Side-chain replacements in a helical minibinder against a RES domain-containing protein

The target, a RES domain-containing protein from a Candidatus Melainabacteria bacterium: MAVIENIGRIKRMTLPAGWTPTRQVLGQFGNSYLYHYGRSDTPELQLSIFYRGMNVSSLSGKTFERILKKEPHELSPEAILSITEVLGSCAQPDLYDLDRASSKSLSDSNVIDVEGRFPEVGLENRTIFINGGNDGCAVLEIIFSAPKKVFLKHAPEIERCLQSIEWK

The starting 72-residue minibinder: MSRRKRSSEERRKLMGELVITHIELLAALREIRYIMNTMGPDSEENKRAIRSLAEIAERKIEEVEQLKKELA

The two are predicted to dock like this:
């Protein structure tokens, strides 16, 4: 059983048996880090934690915080456009087919939950965008990606991993 | 000599590499955007960081394209 501990705001996130760290990319600028986890029996399903550091403008950070302070809801197109710096490639229509973007409560903290796909590489995707502090300017991402069949098969497991999160 | 097909296990491992490599490409592009748009590219440190990230992104693009060919 793998346990992800102490990455940004994440105190703990529990992965089922068979998940192990696969690769770590240490800061390419500043203190950003990218951590990868996978299963040996299903290597095409990857979990990544992207600790972006301070990576968005003050305006985008404040808007992100305002959205997260509201009750959970589906984001309007206007709301999505207002936080494209937070959403990154998930807000780029020529790269990402967006199915749904919503605010959601995970373990008593609101996050942005995005589902869609990267058609150029044939990958389904679910990305959670977390306010990592500094008035919304520090963003943490939890990223699940896999080919469609594998992604759909493991959707309950993905949900259980997300529901296991304990915040700092 | 016939063209060899990869086993199912080999293909799944290559797909895992594609997922990881693609995410790393997107991460590098986000870092470049931040330097260009939010911090500004005025310092020599920031200019070096942009060049380094661009080289990484180009390598990841090449790796993604190679992996797509191997999985085709």
């Amino acid at each position: 059983m793998a346990v992800i501990e102490n990455i940004g705001r994440i105190k703990r996130m529990t992965l089922p048996a068979g998940w192990t760290p696969t690769r770590q990319v240490l800061g390419q600028f500043g203190n950003s880090y990218l951590y990868h986890y996978g299963r040996s029996d299903t290597p095409e399903l990857q979990l990544s934690i992207f600790y972006r550091g301070m990576n968005v403008s003050s305006l985008s950070g404040k808007t992100f915080e305002r959205i997260l302070k509201k009750e959970p809801h589906e984001l309007s197109p206007e709301a999505i456009l207002s936080i494209t710096e937070v959403l990154g490639s998930c807000a780029q229509p020529d790269l990402y087919d967006l199915d749904r973007a919503s605010s959601k409560s995970l373990s008593d903290s609101n996050v942005i939950d995005v589902e869609g796909r990267f058609p150029e590489v044939g990958l389904e995707n679910r990305t959670i965008f977390i306010n990592g502090g500094n008035d919304g300017c520090a963003v943490l991402e939890i990223i699940f990606s896999a080919p469609k069949k594998v992604f759909l098969k493991h959707a309950p497991e993905i949900e259980r991993c997300l529901q296991s999160i304990e915040w700092k | 000599m016939s063209r060899r097909k990869r086993s199912s296990e080999e293909r799944r491992k290559l797909m895992g590499e594609l997922v990881i490599t693609h995410i790393e490409l997107l991460a590098a592009l986000r870092e470049i955007r931040y330097i260009m748009n939010t911090m500004g590219p005025d310092s020599e440190e920031n200019k070096r960081a942009i060049r380094s990230l661009a080289e990484i992104a180009e390598r990841k693009i090449e790796e993604v394209e190679q992996l797509k060919k191997e999985l085709a």

The site centred on target strands bearing L34, H36, F50 and I143, flanked by loops and short helical stretches. The binder's first helix lay across it, placing V19, I20, I23 and A27 against the strands, while E17 and E24 formed salt bridges with target R23. The second helix made peripheral contacts. Residues below belong to the binder unless labelled as the target's.

All structures and outcomes were computed predictions, untested by experiment. Each variant was made from the best design up to that point, called the incumbent, and compared with it.

The first variant, G16→D/K68→R, was predicted to suffer a large loss of affinity. The model could not place it reliably on the target. G16 had lain close to target P43, E44 and Q46, where an aspartate might bring both crowding and charge repulsion. K68 had paired with target E120, and arginine kept its positive charge, so suspicion fell mainly on position 16.

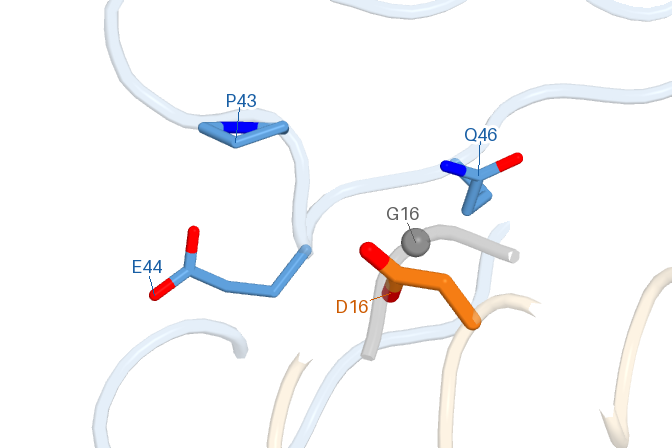
G16→D near target P43, E44 and Q46, with the old side chain gray, the new one orange and target residues blue. Throughout, dashed lines are the polar contacts of just the one model drawn; the text follows the consensus of the predictions, so the two can differ.

In the model, binding after V19→Q/R30→Q moved neither up nor down, and the incumbent stayed. Q19 kept valine's contacts and added hydrogen bonds to target S145 and the backbone of target E44 and Q46. Q30 gave up a salt bridge with target E141 and contact with target F50, but removed a positive charge beside target R52. Gains and losses may have cancelled.

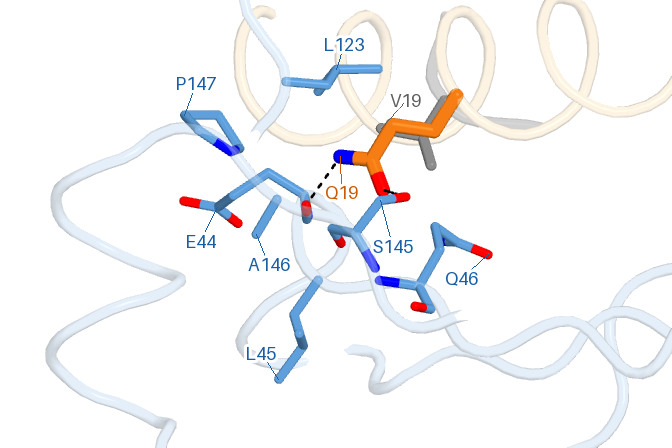
V19→Q among target E44, Q46, L123 and S145.

Predicted binding for I23→L/A27→P was far weaker than for the incumbent. I23 had nestled among target L34, H36, S48 and I143, whereas leucine reached only target H36 and I143. P27 met target L34 and F50, but proline lacks the amide hydrogen that a helix needs. Either a poorer fit or a strained helix could have been responsible.

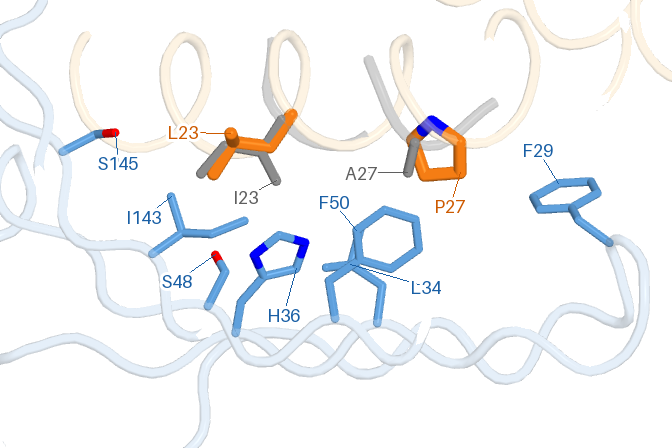
I23→L/A27→P facing target L34, H36, F50 and I143.

The forecast for R12→Y/E17→F was a large drop in affinity. Tyrosine rested against target P43 and E44, as arginine had. Phenylalanine lost the salt bridge from position 17 to target R23 and found no lasting contact in exchange. I20 also parted from target R23, and Y34 lost a hydrogen bond to the target M54 backbone.

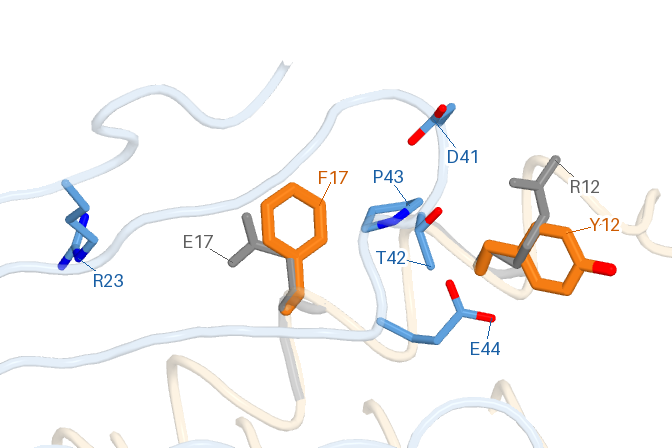
R12→Y/E17→F near target R23, P43 and E44.

With K5→N/M15→Y/V19→Q, modelled binding declined. Position 5 stayed clear of the target, and Y15 kept methionine's contacts with target E44 and P147. Q19 this time made no hydrogen bonds to the target. An unsatisfied amide at the interface may have been costly, although the tyrosine could also have contributed.

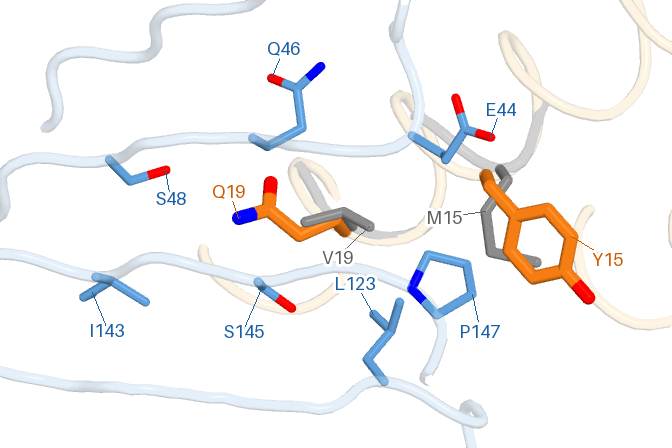
M15→Y/V19→Q beside target E44, Q46, S145 and P147.

The L26→G/R30→Q variant was predicted to bind more strongly, and it became the incumbent. Glycine surrendered leucine's contact with target F118 and only grazed target S89. Q30 remained against target F50 and R52, without arginine's repulsion from the latter or its salt bridge to target E141. Relief of that repulsion may have helped, as may reduced bulk at position 26, but neither replacement was tested alone.

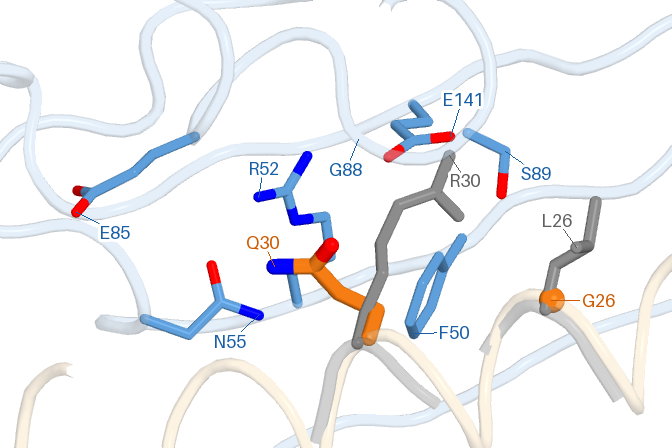
L26→G/R30→Q near target F50, R52, S89 and E141.

V19→Q/L29→R was expected to cost affinity. Q19 retained valine's neighbours and hydrogen-bonded to the target Q46 backbone. Position 29 had made no lasting contact, and arginine merely brushed target L95, a hydrophobic residue with little to offer a charge. The contacts did not clearly explain the loss.

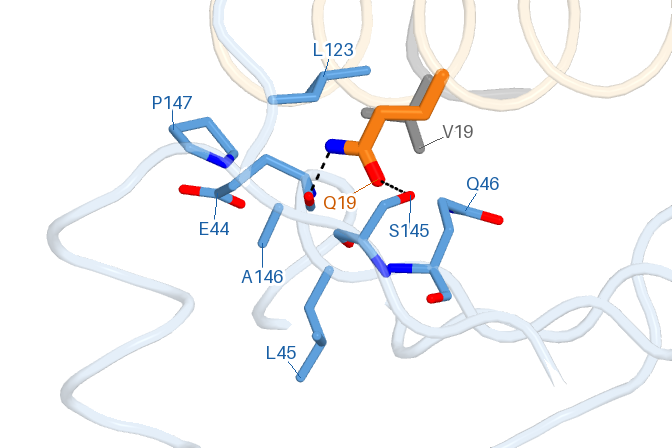
V19→Q beside target Q46, L123 and S145.

Computed binding after R12→Y/Y34→T/L53→Y held steady, so the incumbent was retained. Y12 again kept its contacts, which suggested that it had not been the main cause of the earlier large loss. T34 still touched target M54 but lost the hydrogen bond to its backbone and the contact with target N55. Y53 gained contact and a backbone hydrogen bond with target Q28, perhaps in compensation.

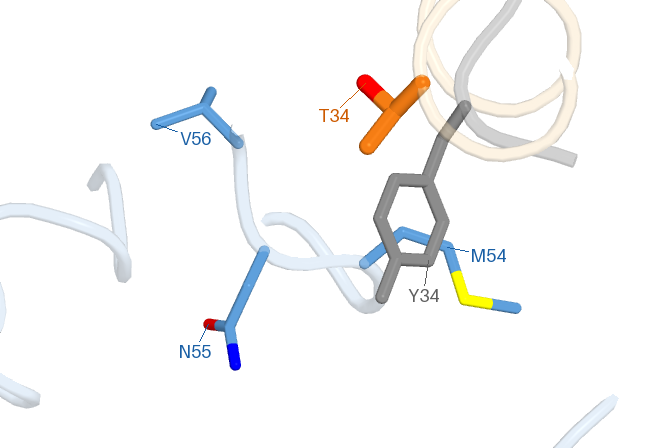
Y34→T beside target M54, N55 and V56.

For T21→V/L53→N, predicted affinity was level with the incumbent's, and neither replacement was kept. Before and after, position 21 only skimmed target R23 and position 53 only skimmed target Q28. Such marginal contacts apparently tolerated changes in polarity.

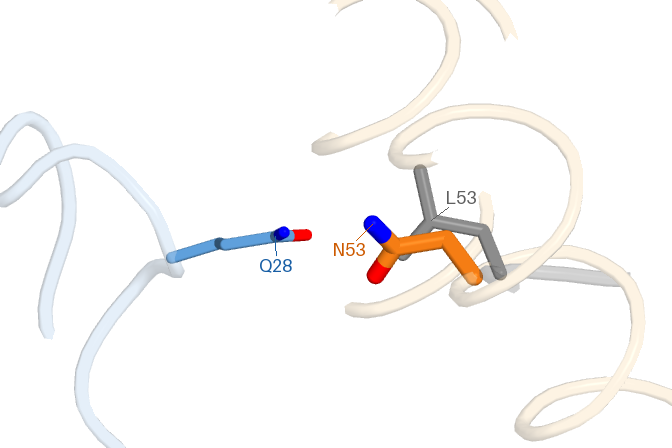
L53→N next to target Q28.

The prediction for H22→E/Y34→F was a loss of affinity. H22 had touched target F118, V121 and L123, but glutamate kept only target V121, and its charge probably suited this hydrophobic patch poorly. F34, lacking tyrosine's hydroxyl, lost the backbone hydrogen bond and contact with target M54 while staying against target N55.

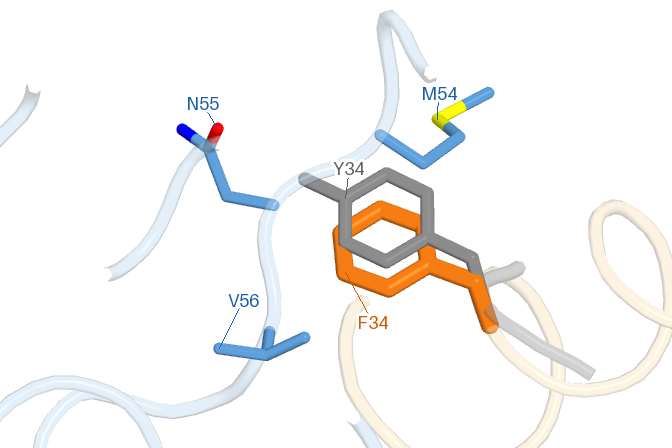
Y34→F beside target M54, N55 and V56.

E17→Q/A49→W left modelled binding about where it was, and the incumbent stood. Q17 lost the salt bridge to target R23, while W49 reached target Q28 and F29, which alanine had not steadily touched in the incumbent. Either the new contacts offset the loss, or the bridge mattered less than the E17→F variant had implied.

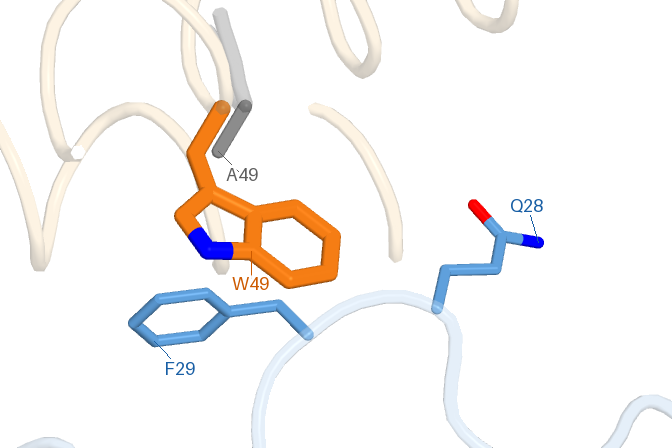
A49→W against target Q28 and F29.

Binding for K13→I/I23→V/A27→S was computed to be much weaker. The binder shifted on the target, and the shorter V23 touched target L34 and F50 but no longer target H36, S48 or I143. S27 put a hydroxyl against target F50, and position 13 lost a faint contact with target P43. As with leucine, the result suggested that the shape of I23 mattered, although position 27 had changed both times.

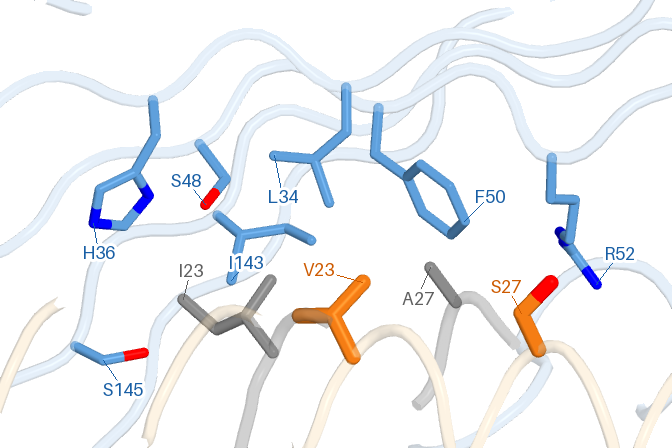
I23→V/A27→S facing target L34, H36, F50 and I143.

H22→N/E31→W/K68→R brought a predicted gain in affinity and became the incumbent. E31 had hydrogen-bonded to target S32. Tryptophan instead spread across target F29, G30, G53, M54 and N55 and hydrogen-bonded to the target R52 backbone. Glycines leave the backbone exposed, which can suit a flat ring. N22 only lightly touched histidine's former hydrophobic partners, and R68 kept lysine's hydrogen bond to the target E120 backbone while resting against that residue. W31 was the likeliest contributor, though it was not isolated.

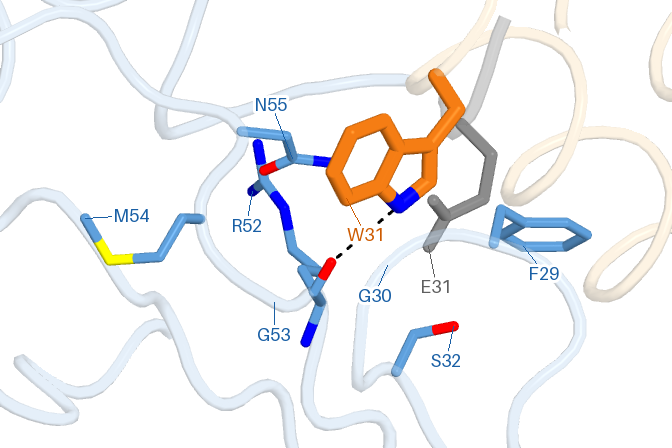
E31→W among target F29, G30, R52, G53, M54 and N55.

According to the model, V19→Q/T38→H/R68→K shifted binding in neither direction, and the variant was set aside. Q19 left target L123 but hydrogen-bonded to target S48, S145 and the I143 backbone. H38 preserved threonine's contact with target S57 and hydrogen bond to target E85. K68 kept the bond to the target E120 backbone, hinting that either basic residue would serve.

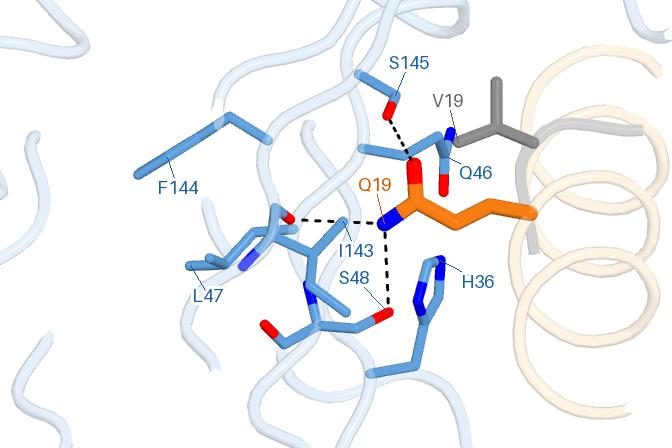
V19→Q among target H36, Q46, S48, I143 and S145.

The I23→K/E24→W/Q30→N variant was predicted to bind less well than the incumbent. K23 reached target E141 for a salt bridge but left target H36 and S48. W24 touched a broad patch including target V25, F29 and F50, at the price of glutamate's salt bridge to target R23 and hydrogen bond to target H36. The shorter N30 lost the hydrogen bonds that Q30 by then made to target R52 and E141. Added surface apparently could not replace well-matched polar pairs.

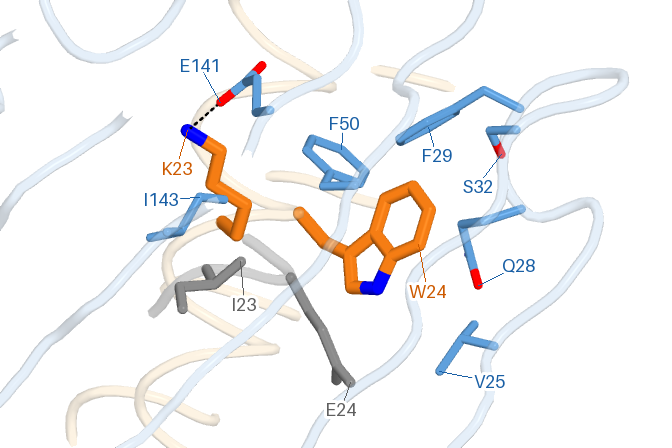
I23→K/E24→W near target V25, F29, F50, E141 and I143.

For L18→M/R68→N, the expected result was reduced affinity. Methionine kept leucine's contact with target V121, but asparagine hardly reached target E120 and lost the hydrogen bond to its backbone. A long, basic side chain therefore seemed better suited to position 68, though I20 also lost contact with target R23.

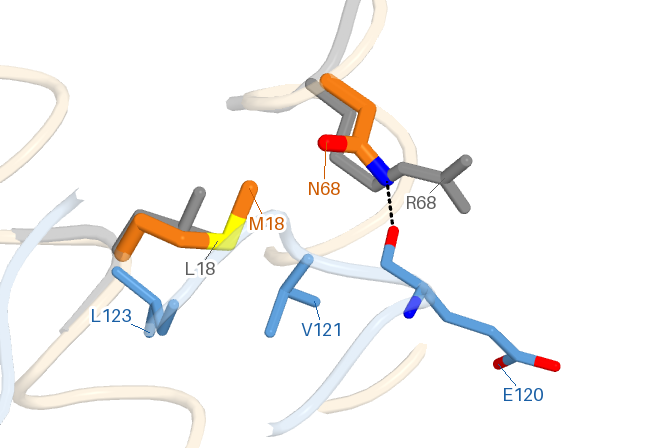
L18→M/R68→N beside target E120, V121 and L123.

Modelled binding fell after V19→Q/I20→V. Q19 lost contact with target L123 and made no hydrogen bonds to the target. V20, one carbon smaller than isoleucine, kept target H36 but lost target R23 and Q46. Both replacements thinned the packing near the centre of the site, a plausible cause of the decline.

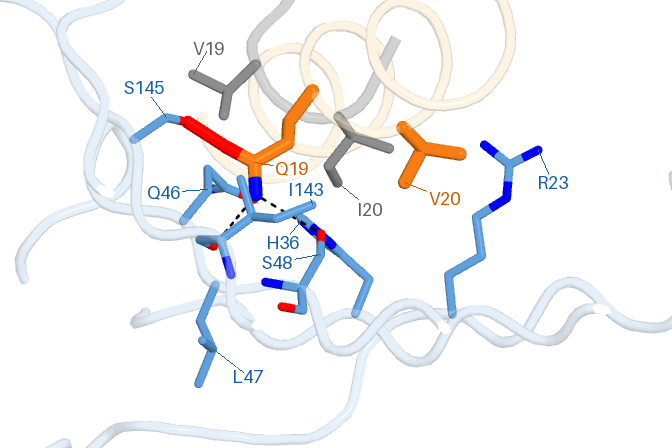
V19→Q/I20→V near target R23, H36, Q46 and S145.

Predicted affinity for L18→A/R33→F/I56→M lay far below the incumbent's. Alanine no longer reached target V121, F33 touched target Q92 as arginine had, and M56 lost faint contacts with target Q28 and F29. Removing hydrophobic contact at position 18 may have hurt, but these modest changes did not fully explain so large a loss.

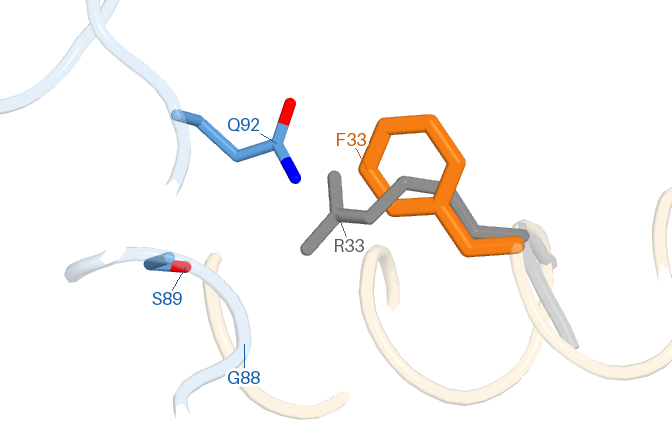
R33→F near target G88, S89 and Q92.

E24→R/L29→H/R68→E was predicted to lose a great deal of affinity. No dependable binding arrangement emerged, so only the old contacts offered clues. E24 had paired with target R23, and R68 had lain against target E120, so both charge reversals would have brought like charges together. L29 had only grazed target L95, making its replacement the less obvious cause.

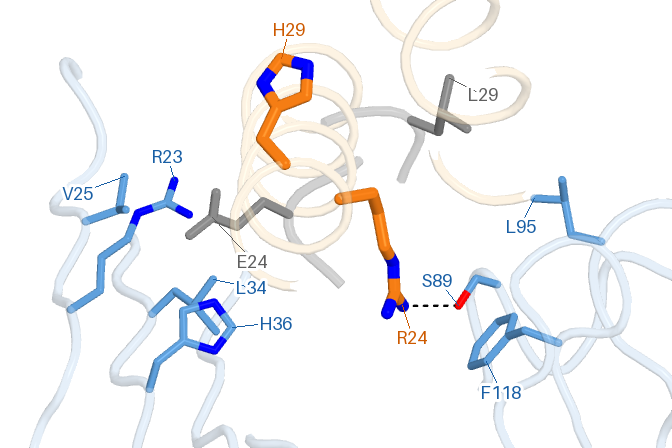
E24→R/L29→H near target R23, H36 and L95.

The best design overall carried H22→N/L26→G/R30→Q/E31→W/K68→R. It was predicted to bind better than the starting design, with a confidently modelled interface.

Its sequence: MSRRKRSSEERRKLMGELVITNIELGAALQWIRYIMNTMGPDSEENKRAIRSLAEIAERKIEEVEQLRKELA

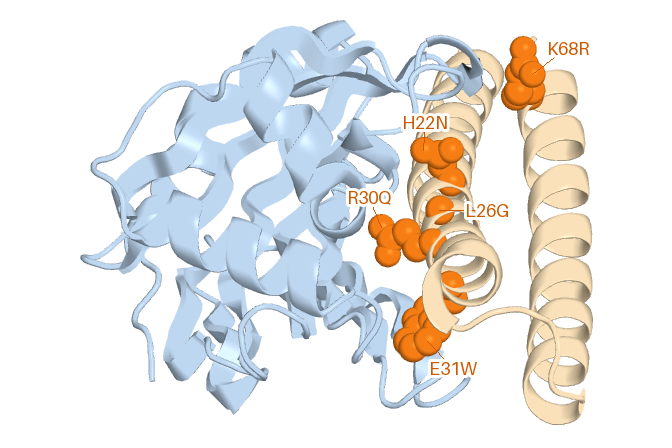
The final complex, with the target pale blue, the binder pale orange and side chains that differ from the start shown as orange spheres.

Taken together, the predictions favored a closely fitted hydrophobic centre: I23 against target L34, H36 and I143, I20 beside it, a small A27 at target F50, and L18 against target V121. V19 was also retained, since no variant carrying glutamine there improved, even with new hydrogen bonds. Around this centre, they favored acidic E24 facing target R23 and H36, neutral Q30 between target R52 and E141, a broad W31 ring across the target loops bearing F29 and M54, and arginine or lysine at position 68 near target E120. Positions 21 and 53 appeared tolerant, and the small N22 and G26 were accommodated.

The predictions argued against acidic residues at positions 16, 22 and 68, a positive charge at 24, proline within the first helix, and reshaping or shortening the central isoleucines. Because every variant combined replacements, these preferences remained inferences about the individual positions.